Engineer: The target is an archaeal type-4 uracil-DNA glycosylase, with this sequence: MEALNSEIYSCRRCLLWQNAKNSVPGEGPINAKVMFIGQNPGAEEDQKGKPFIGRAGKFLTKTLSDFGIKREDIFITNIVKHVSPKNRKPTPDEVAACLPYLVEQIEMIKPKIIVLLGASAKQTPRINGIEYCEVIHPSAAMRFTKMREKFMLQLDTVAKKISSLK

The starting minibinder is: VSREERELEREIERVFRRAFRELVRAMRRLKMRMDAQTLEAVLLGSFQREVYRRFPGRTDERFKRLFDRVYRRLKRDAMRRLRRVHREIR

Here is the predicted structure of the unmutated complex.
């Protein structure tokens, strides 16, 4: 994991690095049973080099805690490891540059469950033996009441699946 | 086209062919499934990653043109073969 993170930190294969202060490889145990995958880092994440620490990330962390899911027990990352200008959706080339990193992270961690946060995360390749759960991105859940309601139901389902891993 | 440029282009091509073989092995080992656009992205990304590892710091326009030329030349056949491998995964 350290060698992969080092490669991600030095990655300049797409143009996003030019506007990024930090790459954000991800955070969590290398033996995590559950992995959460979003789109790309935001401004706070770029500043600190840590995933999901902005408003949406704090909302996700709190909601996970309410369902009995400790953030320290999950691995959390994005399909793209650098902030995008004005939080636009990553381009196909930007995704292409980062997808090999994501595949290697999944292979090293060997999670039982992958939670896909939002539409862009659905580009994550499907690997045999892993259960994939699609969930509304926390940023959308914060902004729209109907999205928040669906998000809460989806995380309840995820929490039940995590509990049954034992 | 200079002798040095042709030699560099051939080396980039060797890197592409190695990246392709490694991607196919990974896809089969992991039984990796994805949509067609994502499959193309993974091919490009795998090639970019191996080129960067072999030629770190090469960001000059001449090198980028050579990379693009190799990719355009080999992509069609590589994608046809990748799609076949992908269909066979079970």
């Amino acid at each position: 994991m350290e060698a992969l993170n080092s490669e991600i930190y030095s990655c300049r294969r797409c143009l996003l690095w030019q506007n990024a202060k930090n790459s954000v490889p991800g955070e969590g145990p290398i033996n995590a049973k559950v992995m959460f995958i979003g789109q790309n880092p935001g401004a706070e994440e770029d500043q600190k080099g840590k995933p999901f620490i902005g408003r949406a990330g704090k909302f996700l962390t709190k909601t996970l805690s309410d369902f009995g899911i400790k953030r320290e027990d999950i691995f959390i990352t994005n399909i793209v490891k650098h902030v995008s200008p004005k939080n636009r959706k990553p381009t196909p080339d930007e995704v292409a540059a980062c997808l090999p990193y994501l595949v290697e992270q999944i292979e090293m961690i060997k999670p039982k469950i992958i939670v896909l946060l939002g539409a862009s995360a659905k580009q994550t390749p499907r690997i045999n033996g892993i259960e994939y759960c699609e969930v509304i991105h926390p940023s959308a859940a914060m902004r729209f009441t109907k999205m928040r309601e669906k998000f809460m139901l989806q995380l309840d389902t995820v929490a039940k699946k995590i509990s049954s891993l034992k | 086209v200079s002798r040095e440029e042709r030699e560099l282009e051939r080396e980039i091509e060797r890197v592409f062919r190695r990246a392709f073989r490694e991607l196919v092995r990974a896809m089969r080992r992991l039984k990796m499934r994805m949509d067609a656009q994502t499959l193309e992205a993974v091919l490009l990304g795998s090639f970019q990653r191996e080129v960067y590892r072999r030629f770190p710091g090469r960001t000059d326009e001449r090198f980028k043109r050579l990379f693009d030329r190799v990719y355009r030349r080999l992509k069609r056949d590589a994608m046809r073969r990748l799609r076949r491998v992908h269909r066979e995964i079970r």

Analyst: All structures here are computed rather than measured, as is every judgment that a change strengthens, weakens or preserves binding.

Engineer: What happens with R33S, in a binder loop, and R49P, in helix 2?

Analyst: Predicted affinity falls sharply. The binder's Arg49 forms salt bridges with target Glu7 and Glu104 and lies against Tyr101 and Arg13, despite the latter's like charge. Proline keeps only the Arg13 contact and probably strains the helix. Binder Ser33 preserves a backbone hydrogen bond to target Arg126, so proline is the likelier cause.

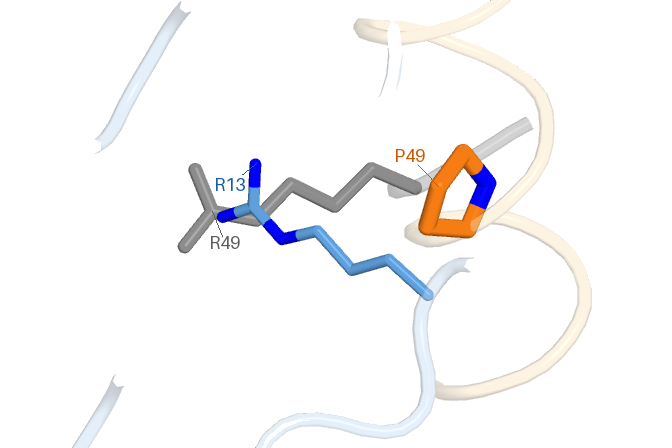
R49P near target Arg13, with the old binder overlaid on the new pose, the old side chain gray, the new one orange and target residues blue. Only one of the repeated predictions is pictured each time, with dashes for its possible hydrogen bonds; the text counts only contacts that most of the models share.

Engineer: And L30E, in helix 1, with R49G?

Analyst: Again predicted affinity drops steeply, and the binder cannot be placed reliably. Its Leu30 normally rests against target Glu107 and Ile127, with a backbone hydrogen bond to Asn128. Glutamate would plausibly repel Glu107, while glycine cannot make Arg49's salt bridges.

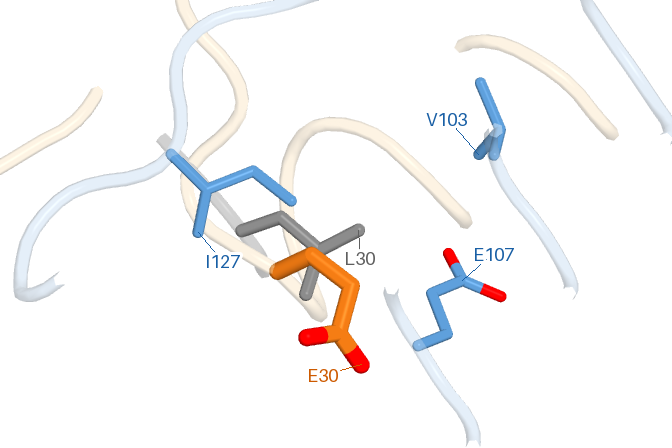
L30E with target Val103, Glu107 and Ile127.

Engineer: What about K31N, in the loop, with R49I?

Analyst: Predicted affinity falls. Binder Asn31 touches target Asn128, as lysine does. Ile49 trades the salt bridges for nonpolar contact with target Pro100 and Tyr101. The binder shifts, its Arg53 pairing with target Glu104 and its Met32 leaving Ile127, apparently a poor exchange.

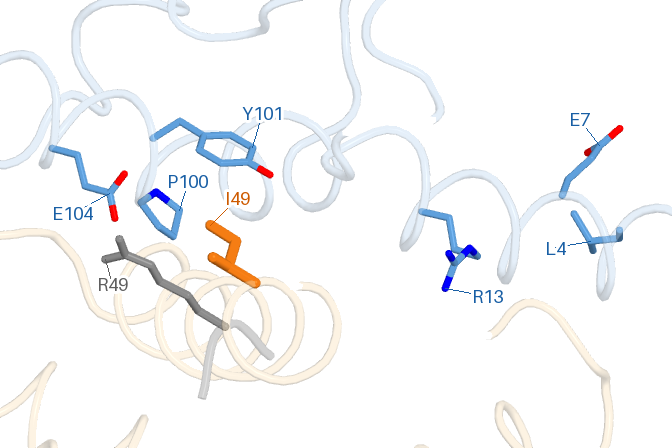
R49I with target Leu4, Glu7, Arg13, Pro100, Tyr101 and Glu104.

Engineer: How does K31Y fare alongside Q48V, in helix 2?

Analyst: The mutant shows a large fall in predicted affinity. Binder Tyr31 still meets target Asn128, and Val48 settles against target Arg13, which glutamine only grazes. These contacts do not explain the loss.

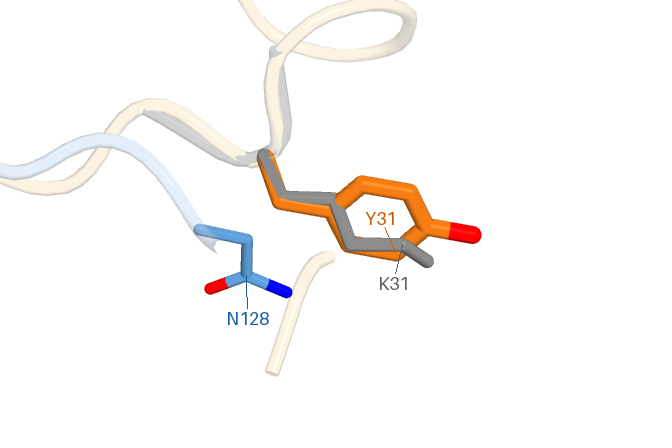
K31Y beside target Asn128.

Engineer: What do A26K, in helix 1, and T38V, in helix 2, do?

Analyst: Predicted affinity rises, and this mutant becomes the current lead. Binder Ala26 has no lasting contact, whereas lysine reaches target Glu107 and forms a salt bridge. Binder Thr38 only brushes target Leu99, Gln123 and Pro125, while the similarly sized but nonpolar valine sits against Gln123. Either mutation could account for the gain.

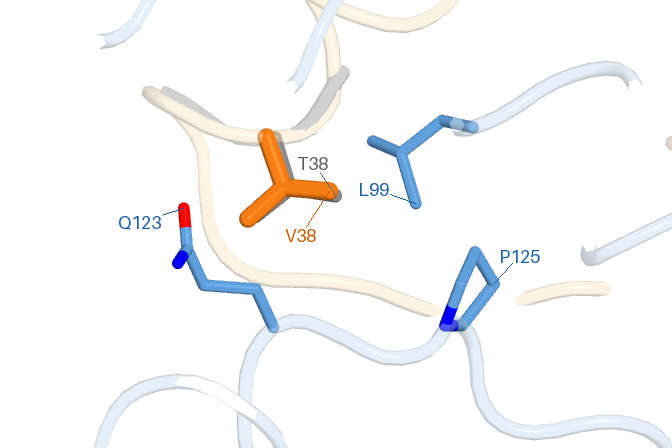
T38V with target Leu99, Gln123 and Pro125.

Engineer: Suppose that lead takes K31R and, in helix 3, F63L.

Analyst: Predicted affinity holds steady, so neither is kept. Binder Arg31 preserves lysine's charge and its contact with target Asn128. Position 63 has no persistent target contact with either side chain.

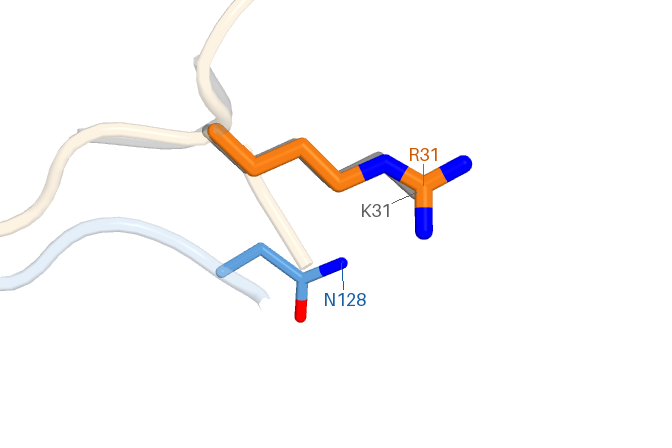
K31R beside target Asn128.

Engineer: How about M32L, in the loop, with A41I, in helix 2?

Analyst: That lowers predicted affinity. Binder Met32 lies across target Val103, Pro125 and Ile127. The shorter, branched leucine misses Val103, and the backbone bond from binder Leu30 to target Asn128 disappears. Binder Ile41 adds target Pro92 and Val95 to alanine's Ala96 contact, so the loop disturbance may outweigh that gain.

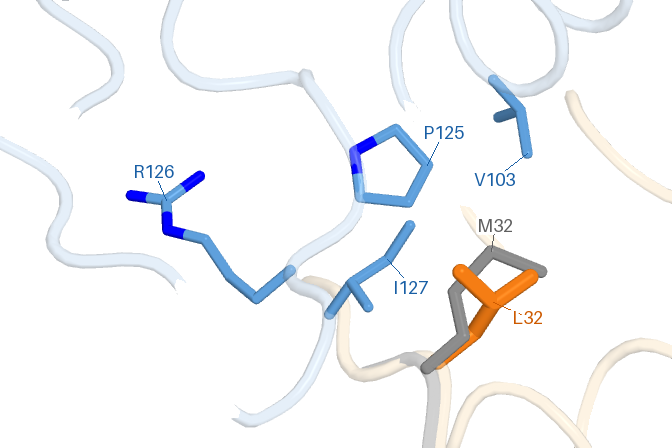
M32L with target Val103, Pro125, Arg126 and Ile127.

Engineer: And F16V, in helix 1, with A41L?

Analyst: Predicted affinity goes up, and both mutations join the current lead. Binder Leu41 covers target Pro92, Val95 and Ala96, a nonpolar patch where alanine reaches only Ala96. Burying more of it probably helps. Position 16 makes no regular target contact before or after, though an indirect effect remains possible.

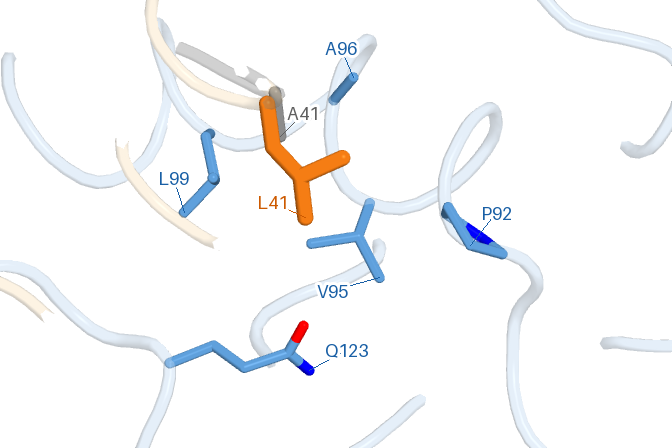
A41L with target Pro92, Val95, Ala96, Leu99 and Gln123.

Engineer: What comes of R29K, in helix 1, with R49H?

Analyst: Predicted affinity is essentially unchanged, and the current lead stays. Binder Lys29 loses arginine's salt bridge to target Glu107. His49 also gives up salt bridges, but hydrogen-bonds to target Arg13 and Glu104 while touching Pro100 and Tyr101. That mix of polar bonds and ring contact may compensate.

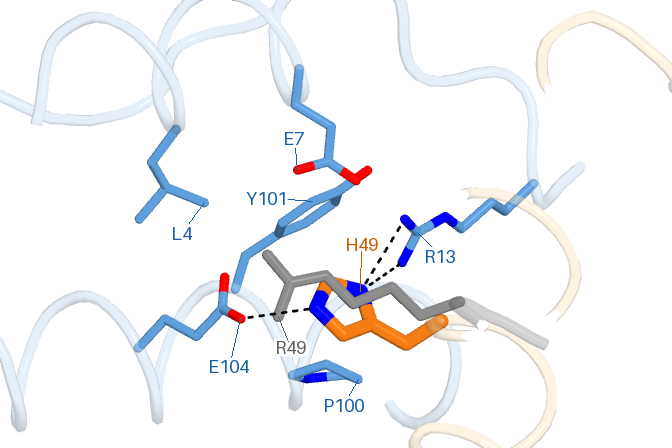
R49H with target Leu4, Glu7, Arg13, Pro100, Tyr101 and Glu104.

Engineer: What about L30V with G45A, in helix 2?

Analyst: Predicted affinity falls a long way. Binder Val30 keeps target Ile127 and the backbone bond, but no longer reaches Glu107. Binder Gly45 skims target Arg13, Ala96 and Pro100, whereas alanine presses against Pro100. Its methyl may prop the helix away, since binder Leu41 loses target Val95 and Leu44 loses Ala96.

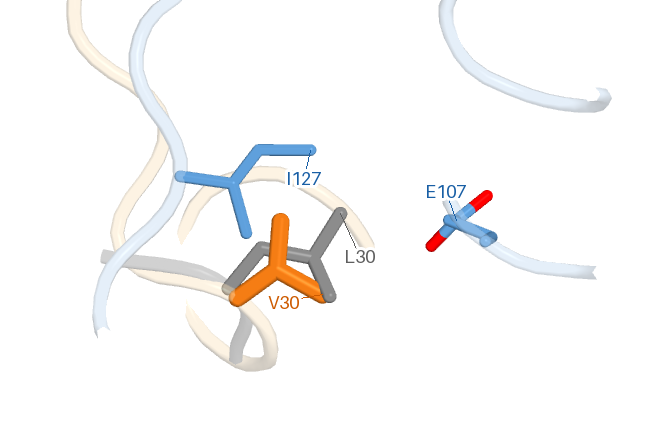
L30V with target Glu107 and Ile127.

Engineer: What if K26L is combined with L41A?

Analyst: There is a fall in predicted affinity. Binder Leu26 cannot form a salt bridge and hardly meets target Glu107, which Leu30 also leaves. Binder Ala41 gives up target Pro92 and Val95. This supports the value of Lys26 and Leu41 without separating their contributions.

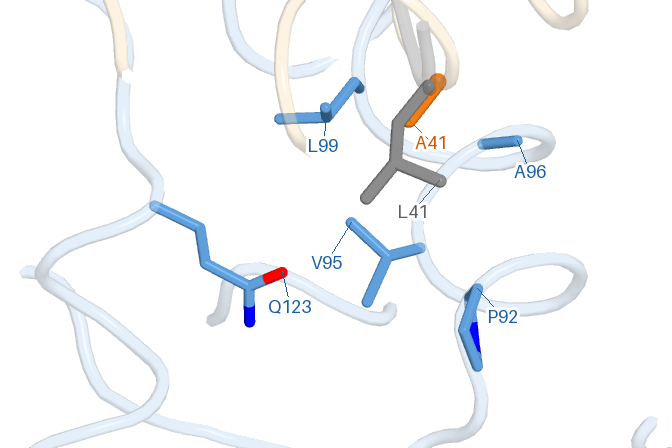
L41A with target Pro92, Val95, Ala96, Leu99 and Gln123.

Engineer: How does R33M do with R49W?

Analyst: Predicted affinity declines. Binder Met33 retains the backbone bond to target Arg126, which needs no particular side chain. Trp49 lies against target Pro100, Tyr101 and Glu104 without arginine's salt bridges. Although binder Lys26 gains one with Glu104, ring contact seems an insufficient replacement for polar bonds at 49.

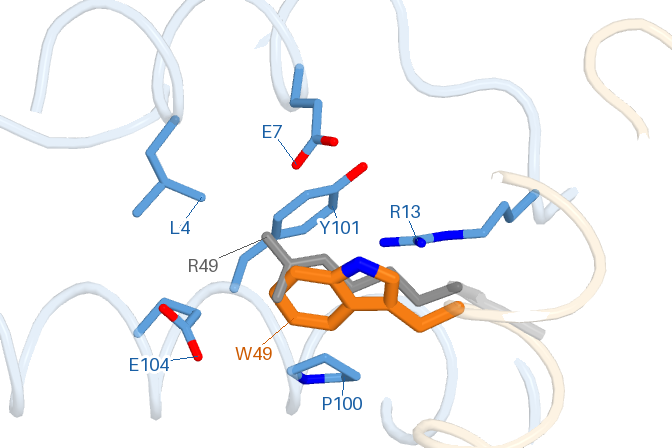
R49W with target Leu4, Glu7, Arg13, Pro100, Tyr101 and Glu104.

Engineer: And L30N together with M32F?

Analyst: The pair cuts predicted affinity heavily. Binder Phe32 touches the same target residues as methionine. Asn30 hydrogen-bonds to target Glu107 and still meets Ile127, but the backbone bond to Asn128 goes, as does binder Lys31's contact there. A polar amide may suit Ile127 poorly, or the rigid phenyl ring may displace the loop.

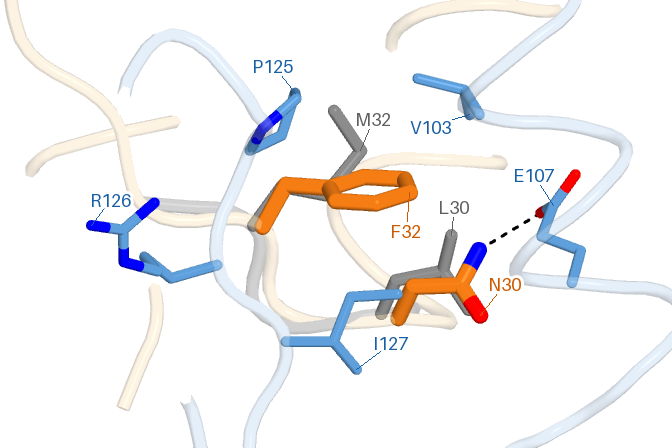
M32F and L30N with target Val103, Glu107, Pro125, Arg126 and Ile127.

Engineer: What happens with L30R and V38M?

Analyst: Predicted affinity ends up far lower. Binder Arg30 keeps target Ile127 and the backbone bond, but loses contact with Glu107 despite their opposite charges. Binder Met38 adds target Leu99 to valine's Gln123 contact. Every mutant replacing Leu30 fares badly, suggesting that leucine's nonpolar shape matters, though each carries a second mutation.

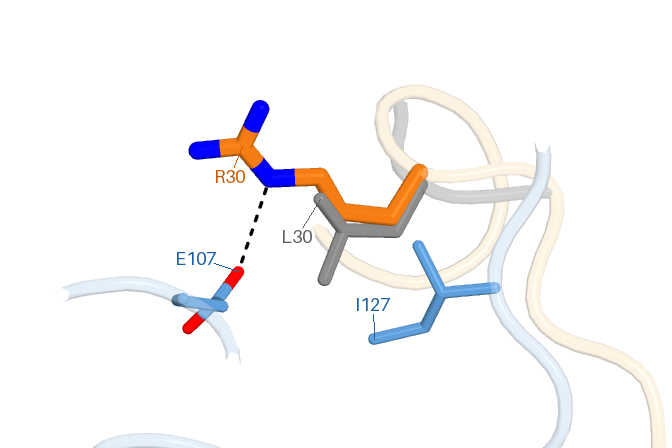
L30R with target Glu107 and Ile127.

Engineer: How about L41F and S46D, both in helix 2?

Analyst: Predicted affinity stays about level, and neither is adopted. Binder Phe41 covers the same three target residues as leucine, so the patch seems to accept a ring. Asp46, like serine, only skirts target Pro100. Binder Lys26 loses its bridge to target Glu107 and touches Val103, so that bridge may be dispensable.

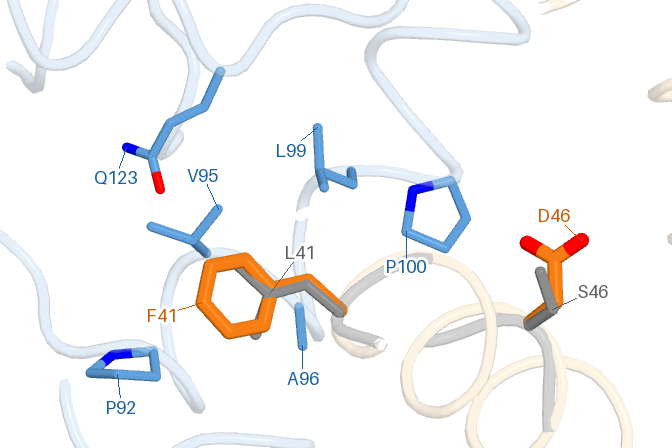
L41F and S46D with target Pro92, Val95, Ala96, Leu99, Pro100 and Gln123.

Engineer: And L41M with G45A?

Analyst: A steep fall in predicted affinity follows. Binder Met41 misses target Val95, and Ala45 again meets Pro100. Binder Val42 gains target Leu99, but Val38 loses Gln123 and Leu44 again loses Ala96. The recurring pattern suggests that position 45 has no room for a side chain, although G45A never appears alone.

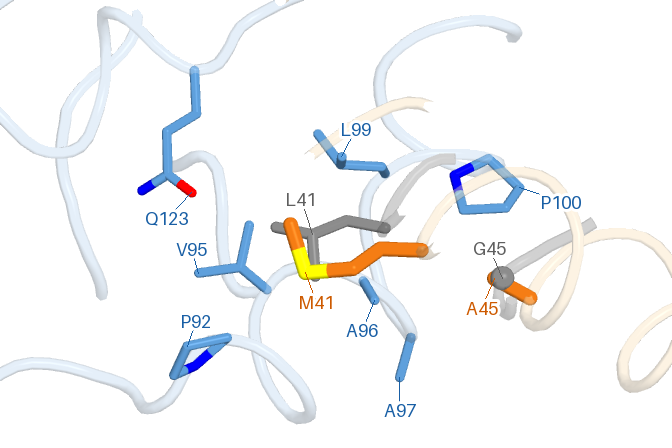
L41M and G45A with target Pro92, Val95, Ala96, Ala97, Leu99, Pro100 and Gln123.

Engineer: What does K31R do with Q48A?

Analyst: Predicted affinity hardly moves, leaving the current lead in place. Binder Arg31 again touches target Asn128, and Ala48, like glutamine, only grazes target Arg13. The glutamine side chain seems to contribute little.

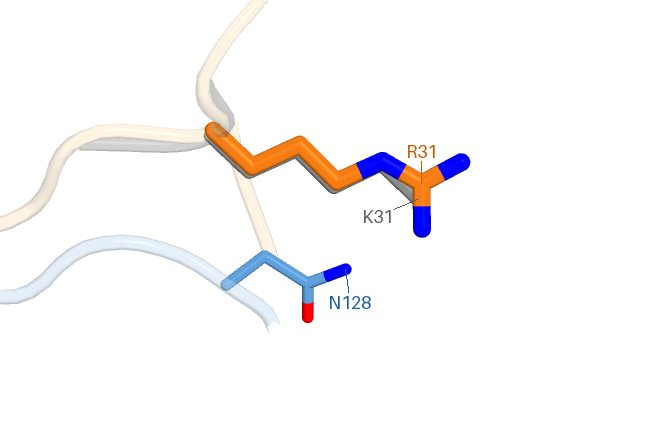
K31R beside target Asn128.

Engineer: Which design is best overall?

Analyst: The one carrying F16V, A26K, T38V and A41L, with a confidently modelled interface and predicted affinity far above the start: VSREERELEREIERVVRRAFRELVRKMRRLKMRMDAQVLELVLLGSFQREVYRRFPGRTDERFKRLFDRVYRRLKRDAMRRLRRVHREIR

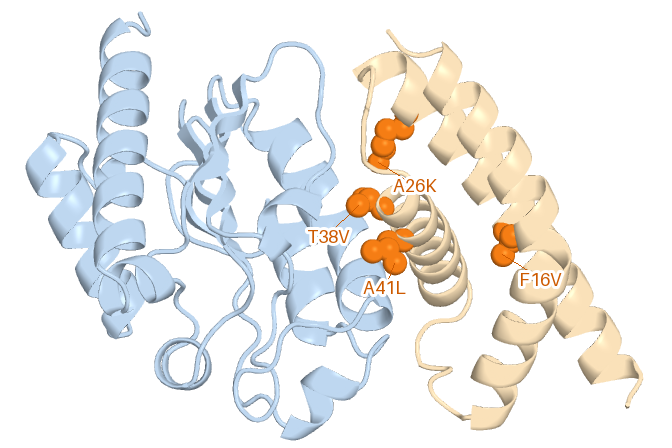
The whole final complex, with the target pale blue, the binder pale orange and side chains that differ from the start as orange spheres.

Engineer: What does this target want from a binder?

Analyst: The predictions favor nonpolar contact flanked by positive charge, though the paired mutations make individual assignments inferences. Binder Leu30 and Met32 cover the target around Ile127, while the backbones of binder residues 30 and 33 bond to target Asn128 and Arg126. Binder position 41 suits leucine or phenylalanine over target Pro92, Val95 and Ala96, with Val38 against Gln123 and glycine at 45 letting the helix lie close.

Binder Lys26 and Arg29 pair with target Glu107, though neither bridge looks essential. Binder position 49 favors arginine or histidine, which can make polar bonds to target Glu104, and binder Arg53 pairs with target Glu7.

In the binder, the predictions argue against replacing Leu30 or Met32, adding a side chain at 45, shrinking 41 to alanine, combining Tyr31 with Val48, or putting proline, glycine or a bulky hydrophobic residue at 49.